Side-chain substitutions in an antibody Fv modelled against a Streptomyces DUF2690 protein

The target was a DUF2690 domain-containing protein from Streptomyces, possibly a single domain of it.

Target sequence: MHGCTGPGCDGLAPGALGCDRADAVVTLAEHRTEEGRRVQVRYGRDCRALWARASGLRAGDRFALRLPGAPARTAGPVGEEEAAGYLATLMTGVSGPDAAAGATACLLPVHGPEECAPVR

Starting heavy and light chains, each numbered sequentially: VH: EVQLQQSGADLVKPGASVKLSCTASGFTSTSYRMHWVKQRPEQGLEWIGRINMGSGKTKYDPKFQGKATITTDTSSNTAYLQLSSLTSEDTAVYYCASGEGSSSWLMDYWGQGTSVTVSS VL: DIQMTQSPASLSASVGETVTITCRASGNIDDSLAWYQQKQGKSPQLLVYSASRLADGVPSRFSGSGSGTQYSLKINSLQPEDFGSYYCQHTREEPYTFGGGTKLEIK

Co-folded model of the target and the binder:
């Protein structure tokens, strides 16, 4: 059971609407830094929505989901407590998993260059 | 277009060292990881470790610490695997494998393998 | 370190059958799982990454599934070229350990 679908998910949090259940989500892309930061493009099958998820962040880091034709979904800057766990951007609703072509998850560290993972 | 070319087979004596090479071509980035994988006769795959070809940073499976040393020559896009104090348990085919950029943790591309035989 | 338990170790099947190979991780790997095919005398080839994503050029009769600690590779309508060995590998954190492998043989 999920609380939104497609465009109805725009700008909403995946956890609050049941979109991120382990059996309903697919990881479409991932980037990992030498310092242990990770960022992923996540797709919720039930919600038909995309978001970025990150872990291993440092205080001050940001991360984003970018999809052509949609607003960027940026999270952070993260605090010390938040950096210890998984964090997610708000969602962008899509028509299906094929619409994720061109989606990109980016790490925006407080120091150093942006590093990104496009969906393959 | 990406290709990994490995050095030829080696027959070596116990107690010696051997240095295997893996030369990459077709990558568009200098910041990719080269992984090394061991396969003993009629056995499965073992991840030895990897090197970041841009930074030279390495990671190893603990059971290969002290046995394996991974290095790179950045000017020639070549990674090396050195095996020391060879025993019969080091008789195996050794593969290099890599993923590019955002997929650097994947092993998309594989070399042809190098056979090392340690004979008493 | 995370250990991978792969089953079965060997499997006999006929062309046209559907087969399933499983891997269990000793801890949550959060979909960080790859599947490889190795034909006799050849290098391994990536089939699936991120648990369910097919690598480029892999036929759609292959599919990966699972979450958490339990993962499967399914081959529908087995073809003669599908016989060989299959390995799972977690890619959650280094070291990226492999499962023990499954040898798929023609019946």
């Amino acid at each position: 059971m999920h609380g939104c679908t497609g465009p109805g998910c725009d700008g909403l949090a995946p956890g609050a609407l049941g979109c991120d259940r382990a059996d309903a989500v697919v990881t479409l892309a991932e980037h990992r830094t030498e310092e242990g930061r990770r960022v992923q493009v996540r797709y919720g099958r039930d919600c038909r929505a995309l978001w970025a998820r990150a872990s291993g962040l440092r205080a001050g880091d940001r991360f984003a989901l970018r999809l052509p034709g949609a607003p960027a979904r940026t999270a952070g800057p993260v605090g010390e407590e938040e950096a210890a766990g998984y964090l997610a951007t708000l969602m962008t609703g899509v028509s299906g998993p094929d619409a994720a072509a061109g989606a990109t998850a980016c790490l925006l560290p407080v120091h150093g260059p942006e590093e990104c993972a496009p969906v393959r | 277009e990406v290709q990994l070319q490995q050095s030829g087979a080696d027959l070596v004596k116990p107690g010696a060292s051997v240095k295997l090479s893996c030369t990459a071509s077709g990558f568009t980035s200098t910041s990719y990881r080269m992984h090394w994988v061991k396969q003993r006769p009629e056995q499965g795959l073992e991840w030895i470790g990897r090197i970041n070809m841009g930074s030279g940073k390495t990671k190893y499976d603990p059971k290969f610490q002290g046995k394996a040393t991974i290095t790179t020559d950045t000017s020639s896009n070549t990674a090396y695997l050195q095996l020391s104090s060879l025993t019969s348990e080091d008789t195996a085919v050794y593969y290099c494998a890599s993923g590019e950029g955002s997929s650097s943790w994947l092993m998309d591309y594989w070399g042809q393998g190098t056979s090392v035989t340690v004979s008493s | 370190d995370i250990q991978m338990t792969q089953s079965p170790a060997s499997l006999s099947a006929s062309v046209g059958e559907t087969v399933t190979i499983t891997c269990r991780a000793s801890g949550n790997i959060d979909d960080s799982l790859a599947w490889y095919q190795q034909k006799q005398g050849k290098s391994p080839q990536l089939l699936v990454y991120s648990a369910s994503r097919l690598a480029d050029g892999v036929p759609s009769r292959f599919s990966g599934s699972g979450s958490g600690t339990q993962y499967s590779l399914k081959i529908n309508s087995l073809q003669p070229e599908d016989f060989g060995s299959y390995y799972c590998q977690h890619t959650r954190e280094e070291p990226y350990t492999f499962g023990g492998g499954t040898k798929l043989e023609i019946k």

All structures and binding outcomes described here were predicted by computation, and none was measured.

With heavy p.Asn52Ile and light p.Ser50Arg in place, predicted binding fell far below that of the starting design, which served as the template. Heavy Asn52, in CDR-H2, had hydrogen bonded to target Glu34, while light Ser50, in CDR-L2, had only grazed target Thr27. Isoleucine cannot form that side-chain bond, and arginine may have been difficult to accommodate beside the target strand. The variant had no reliable docked structure, however, and the loss could not be assigned to either substitution. Both were discarded.

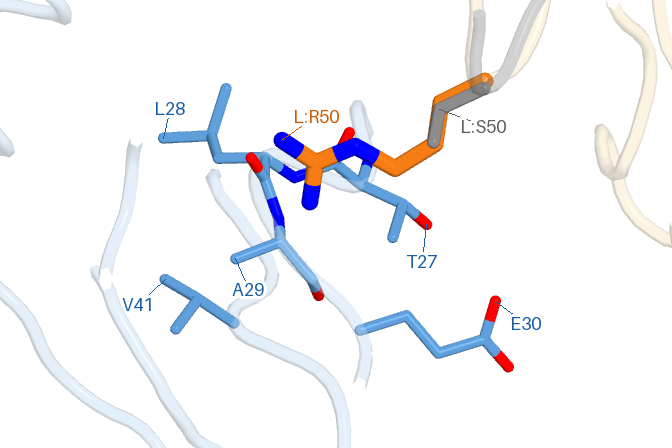
Light p.Ser50Arg laid onto the template's pose near target Thr27 to Glu30, with the old side chain in gray, the new one in orange and target residues in blue. Throughout, dashed lines are the polar contacts of just the one model drawn; the description keeps to bonds found in a majority of the models.

Compared with the template, the heavy p.Ser102Leu variant was predicted to bind far more weakly. Ser102, in CDR-H3, had rested against target Ala117. A neighboring alanine might seem to invite a hydrophobic partner, but leucine left the model unable to place the antibody with confidence. The site may have been poorly suited to a larger, wholly nonpolar side chain, and serine stayed.

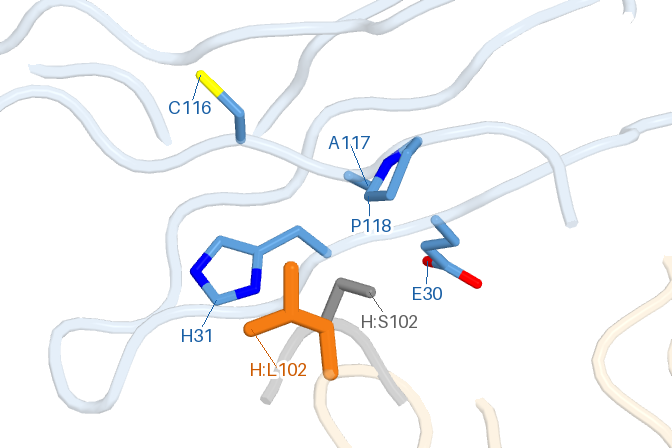
Heavy p.Ser102Leu with target Glu30, His31, Ala117 and Pro118.

The model indicated that heavy p.Ser102Lys greatly weakened the interface. The contact that serine had made with target Ala117 again gave way to an uncertain binding mode. Lysine and leucine differ in charge but both reach well beyond serine, which suggested that space was limited here. The template was unchanged.

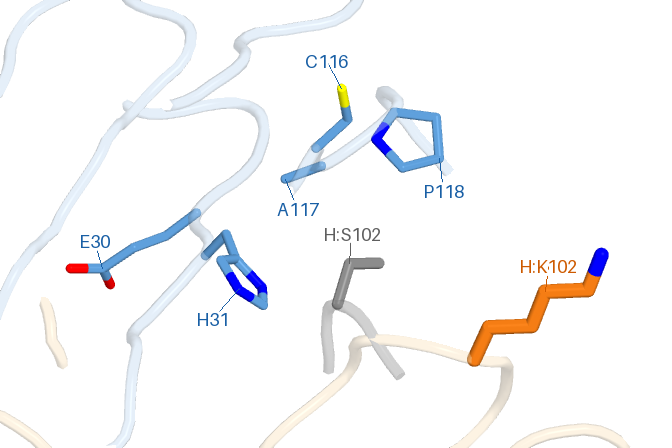
Heavy p.Ser102Lys laid onto the template's pose near target His31, Ala117 and Pro118.

In the light p.Arg92Phe variant, predicted binding was enhanced. Arg92, in CDR-L3, had hydrogen bonded through its backbone to target Arg38 and had also bonded to target Tyr86, but its positive charge lay close to that of Arg38. Phenylalanine preserved the backbone bond, gave up the bond to Tyr86 and removed the pairing of like charges. Relief of repulsion probably outweighed the lost hydrogen bond. This variant became the template.

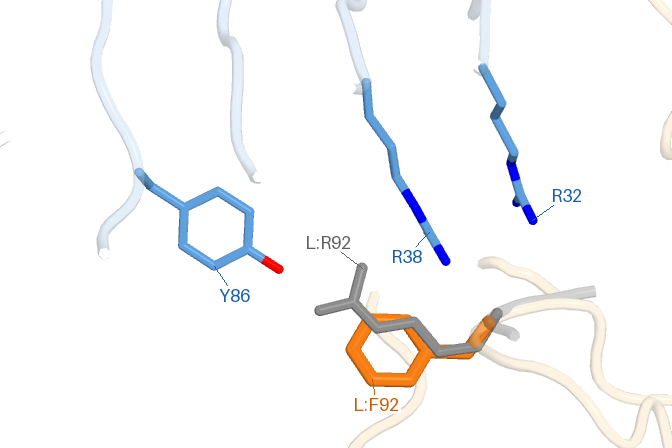
Light p.Arg92Phe with target Arg32, Arg38 and Tyr86.

The light p.Tyr49Leu variant was assessed next, and its computed binding was weaker than that of the template. Tyr49, a framework residue adjoining CDR-L2, had made only glancing contact with target Arg120, and leucine made no consistent contact at all. Light Arg53 meanwhile gained a hydrogen bond to the backbone of target Leu28. These small changes did not readily explain the decline. Tyrosine was retained.

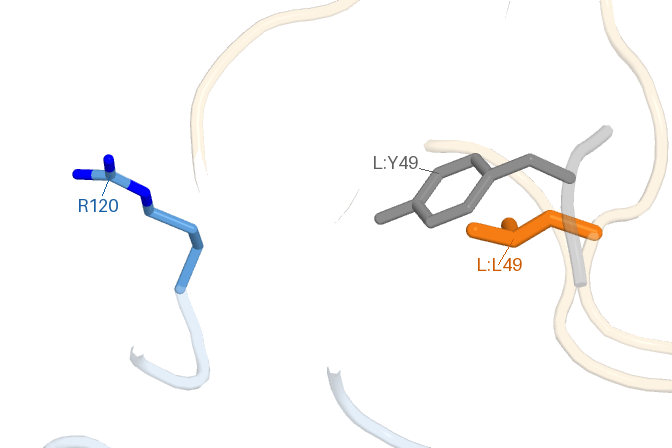
Light p.Tyr49Leu with target Arg120.

With heavy p.Ser102Asp in place, the antibody appeared in the model to roughly match the template. Aspartate maintained serine's packing against target Ala117 and extended it to Pro118. Since aspartate is close to leucine in size, bulk alone seemed an incomplete account of this position; a short, polar side chain was apparently what it tolerated. The added contact brought no clear advantage, and the substitution was not carried forward.

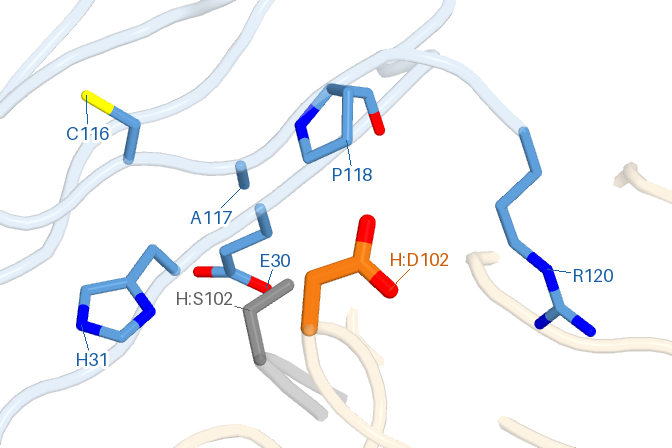
Heavy p.Ser102Asp with target Ala117, Pro118 and Arg120.

When heavy p.Asp108Ala and light p.Thr91Leu were introduced together, predicted binding fell. Heavy Asp108, in CDR-H3, had formed a salt bridge with target Arg120, whereas alanine had no lasting contact with the target. At light position 91, in CDR-L3, leucine kept the backbone hydrogen bond that threonine had made to target Arg32. The missing salt bridge was the more visible cost, but a penalty from the larger leucine could not be excluded. Neither substitution was kept.

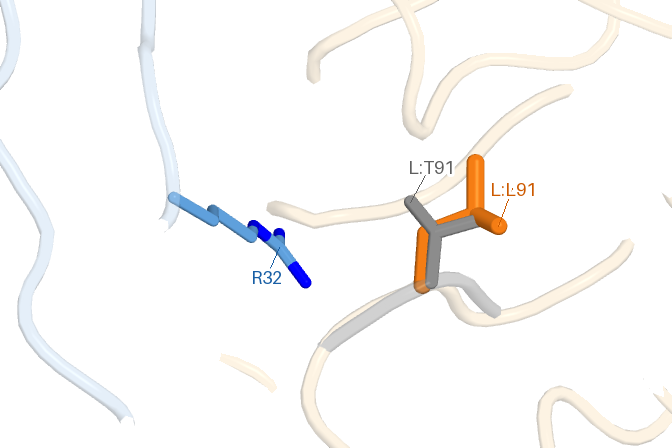
Light p.Thr91Leu with target Arg32.

Set against the template, the light p.Asp31Asn variant was predicted to bind more tightly. Asp31, in CDR-L1, had scarcely reached target Val25, but asparagine hydrogen bonded to that residue's backbone. An amide can donate a hydrogen bond to a backbone carbonyl, which a charged carboxylate cannot, and this probably underlay the gain. Elsewhere, heavy Asn52 came to pack against target Glu34, and light Arg53 against target Val26. The variant became the new template.

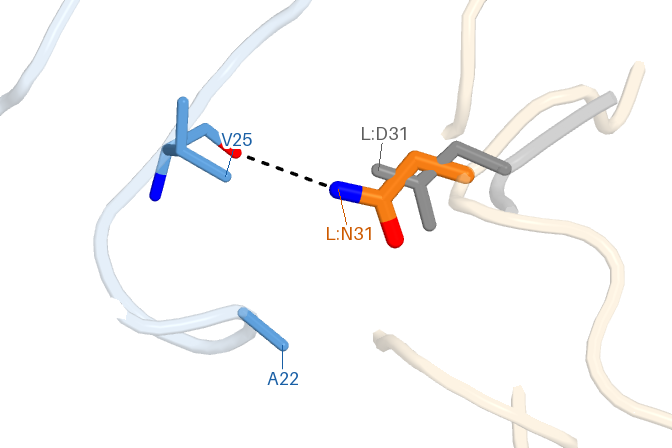
Light p.Asp31Asn with target Ala22 and Val25.

According to the model, light p.Ser32Trp together with light p.Phe92Asp severely weakened the interface. Light Ser32, in CDR-L1, had brushed target Arg32, and light Phe92 had supplied the backbone bond to target Arg38. Aspartate might have been expected to complement that arginine, but no dependable complex emerged. Tryptophan may have crowded a space that suited serine, although the pairing left the effect of each substitution unknown. The template stood.

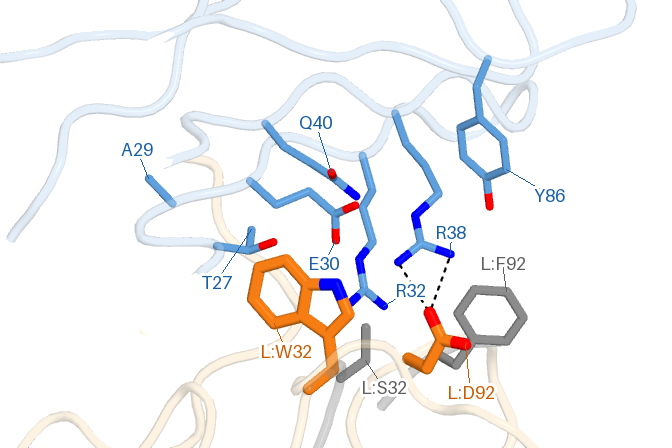
Light p.Ser32Trp and p.Phe92Asp with target Glu30, Arg32, Arg38 and Tyr86.

In the variant carrying heavy p.Ser102Tyr and light p.Asp30Met, predicted binding was sharply diminished. Heavy Ser102 had lain against target Ala117, and light Asp30, in CDR-L1, had formed salt bridges with target Arg42 and Arg53. The variant could not be positioned reliably. Tyrosine put another large side chain where leucine and lysine had fared poorly, and methionine removed the charge facing a basic patch. Either could have been responsible, and both were dropped.

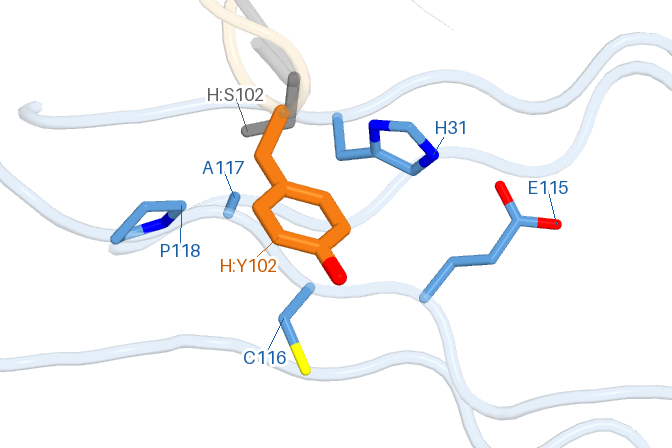
Heavy p.Ser102Tyr with target His31, Glu115, Ala117 and Pro118.

For the variant combining heavy p.Trp105Asp and light p.Ser50Leu, computed binding was far stronger than that of the template. Heavy Trp105, in CDR-H3, had packed against target Glu30 and Arg32, whereas aspartate made no persistent contact. At light position 50, serine's hydrogen bond to the backbone of target Thr27 was replaced by leucine packing across Thr27, Ala29 and Glu30.

The antibody also shifted on the target. Heavy Ser102 left target Ala117 and formed a backbone-to-backbone hydrogen bond with Glu30, along with a bond to the backbone of Arg120. Heavy Lys57 gained a salt bridge with target Glu35. In exchange, heavy Asn52 lost its packing on target Glu34, and heavy Asp108 lost its salt bridge with target Arg120. Removing the bulky tryptophan may have let CDR-H3 settle along the target strand while leucine covered the adjacent surface, but neither substitution was tested alone. Both passed into the template.

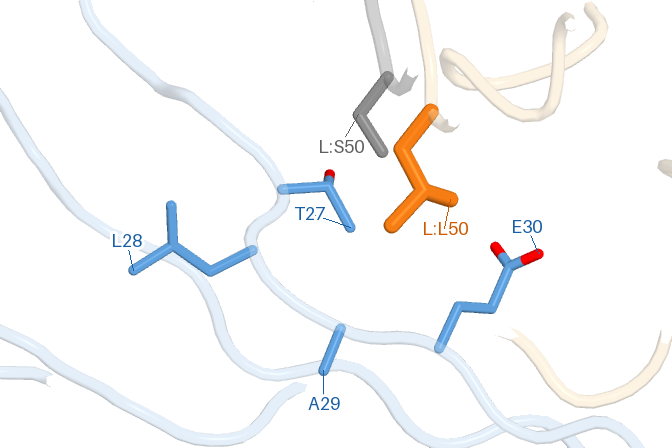
Light p.Ser50Leu with target Thr27, Leu28, Ala29 and Glu30.

With light p.Arg53Tyr in place, the antibody was predicted to underperform the template by a wide margin. Light Arg53, in CDR-L2, had both packed on target Leu28 and hydrogen bonded to its backbone; tyrosine kept only the packing. Light Leu50 also lost contact with target Ala29. A new hydrogen bond from heavy Ser103 to target Glu30, and the separation of light Asp30 from that same acidic residue, evidently did not compensate. Arginine's long, flexible hydrogen bond donor probably helped hold the loop against the strand, and it was retained.

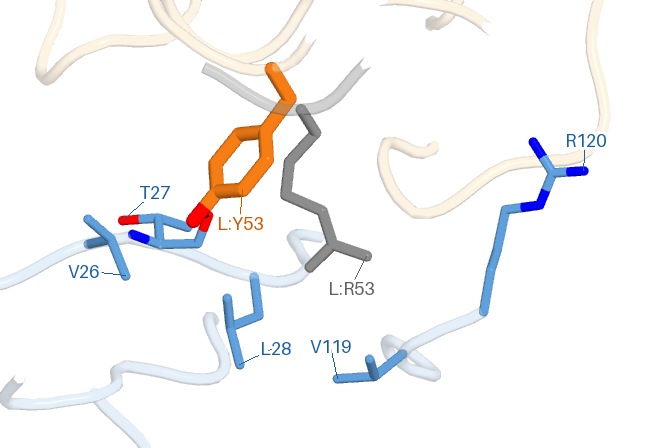
Light p.Arg53Tyr with target Val26, Thr27, Leu28 and Arg120.

On introduction of heavy p.Ser103Arg, predicted binding fell steeply. Ser103, in CDR-H3, had been in marginal contact with target Glu30. Rather than pairing with that acid, arginine packed against target Arg120, bringing positive charges together. Heavy Ser102 lost its packing on target Ala29 and its backbone pairing with Glu30, and the salt bridge from heavy Lys57 to target Glu35 disappeared. Heavy Asn52 regained packing on target Glu34, and light Asp30 and Ser32 engaged target Arg38, but repulsion and displacement of CDR-H3 seemed to dominate. The substitution was discarded.

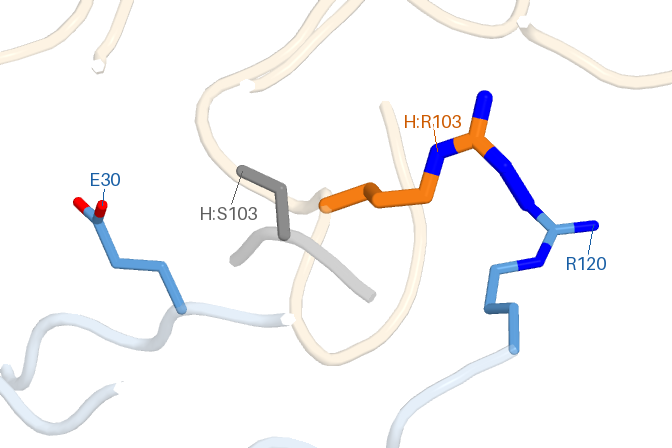
Heavy p.Ser103Arg with target Glu30 and Arg120.

Relative to the template, the heavy p.Ser104Arg variant was expected to bind much more weakly. Ser104, in CDR-H3, had paired backbone to backbone with target Glu30, packed on His31 and hydrogen bonded to the backbone of Arg32. Arginine kept the packing and reached target Glu115 in a salt bridge, but lost those hydrogen bonds. Salt bridges from heavy Lys57 to target Glu35 and from light Glu94 to target Arg32 also broke, while heavy Asp108 rejoined target Arg120, and light Asp30 and Ser32 engaged target Arg38. The new charge pairs were apparently a poor exchange for a close fit to the strand's backbone, and serine stayed.

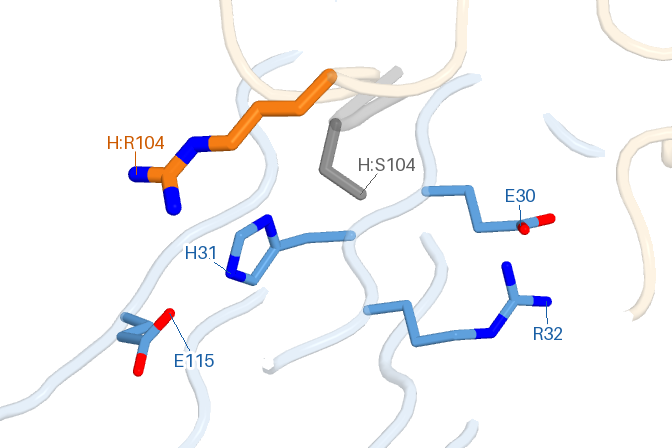
Heavy p.Ser104Arg with target Glu30, His31, Arg32 and Glu115.

The best design overall carried heavy p.Trp105Asp with light p.Asp31Asn, p.Ser50Leu and p.Arg92Phe. Its interface was modelled with confidence, and its predicted binding far exceeded that of the starting design.

Final heavy and light chains: VH: EVQLQQSGADLVKPGASVKLSCTASGFTSTSYRMHWVKQRPEQGLEWIGRINMGSGKTKYDPKFQGKATITTDTSSNTAYLQLSSLTSEDTAVYYCASGEGSSSDLMDYWGQGTSVTVSS VL: DIQMTQSPASLSASVGETVTITCRASGNIDNSLAWYQQKQGKSPQLLVYLASRLADGVPSRFSGSGSGTQYSLKINSLQPEDFGSYYCQHTFEEPYTFGGGTKLEIK

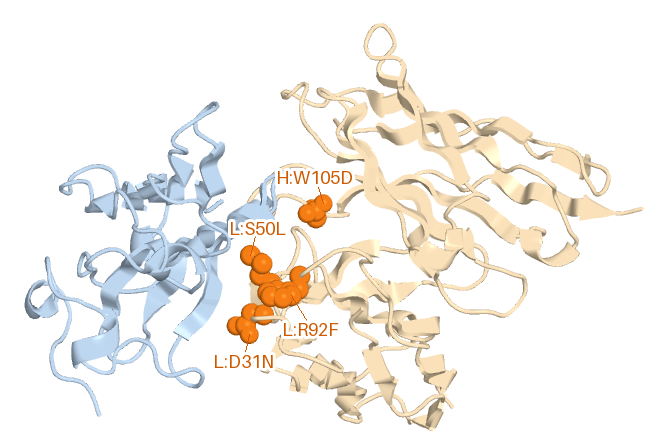
The whole final complex, with the target in pale blue, the antibody in pale orange and the side chains that differ from the start as orange spheres.

Taken together, the predictions favored a binder that lay closely along the target strand from Thr27 to Arg32. Serines at heavy positions 102 and 104 paired with its backbone, with another serine preferred between them. Light Leu50 provided nonpolar cover, light Arg53 bonded to the backbone of target Leu28, and the small light Ser32 bonded to target Glu30. Asparagine was favored over aspartate at light position 31, although its bond to target Val25 was not among the final contacts.

Around this strand, the favored design matched the target's charges. Heavy Arg33, Arg50 and Lys57, assisted by the amide of Asn52, met the acidic loop at target Glu34 and Glu35. Light Asp30 faced target Arg42 and Arg53, light Glu94 paired with target Arg32, and the uncharged light Phe92 packed on target Arg38. The predictions disfavored positive side chains beside target Arg38 or Arg120, long or bulky residues at heavy positions 102 to 104, replacement of light Tyr49 by leucine, and substitutions that gave up hydrogen bonds to the target's backbone at Leu28, Glu30 or Arg32.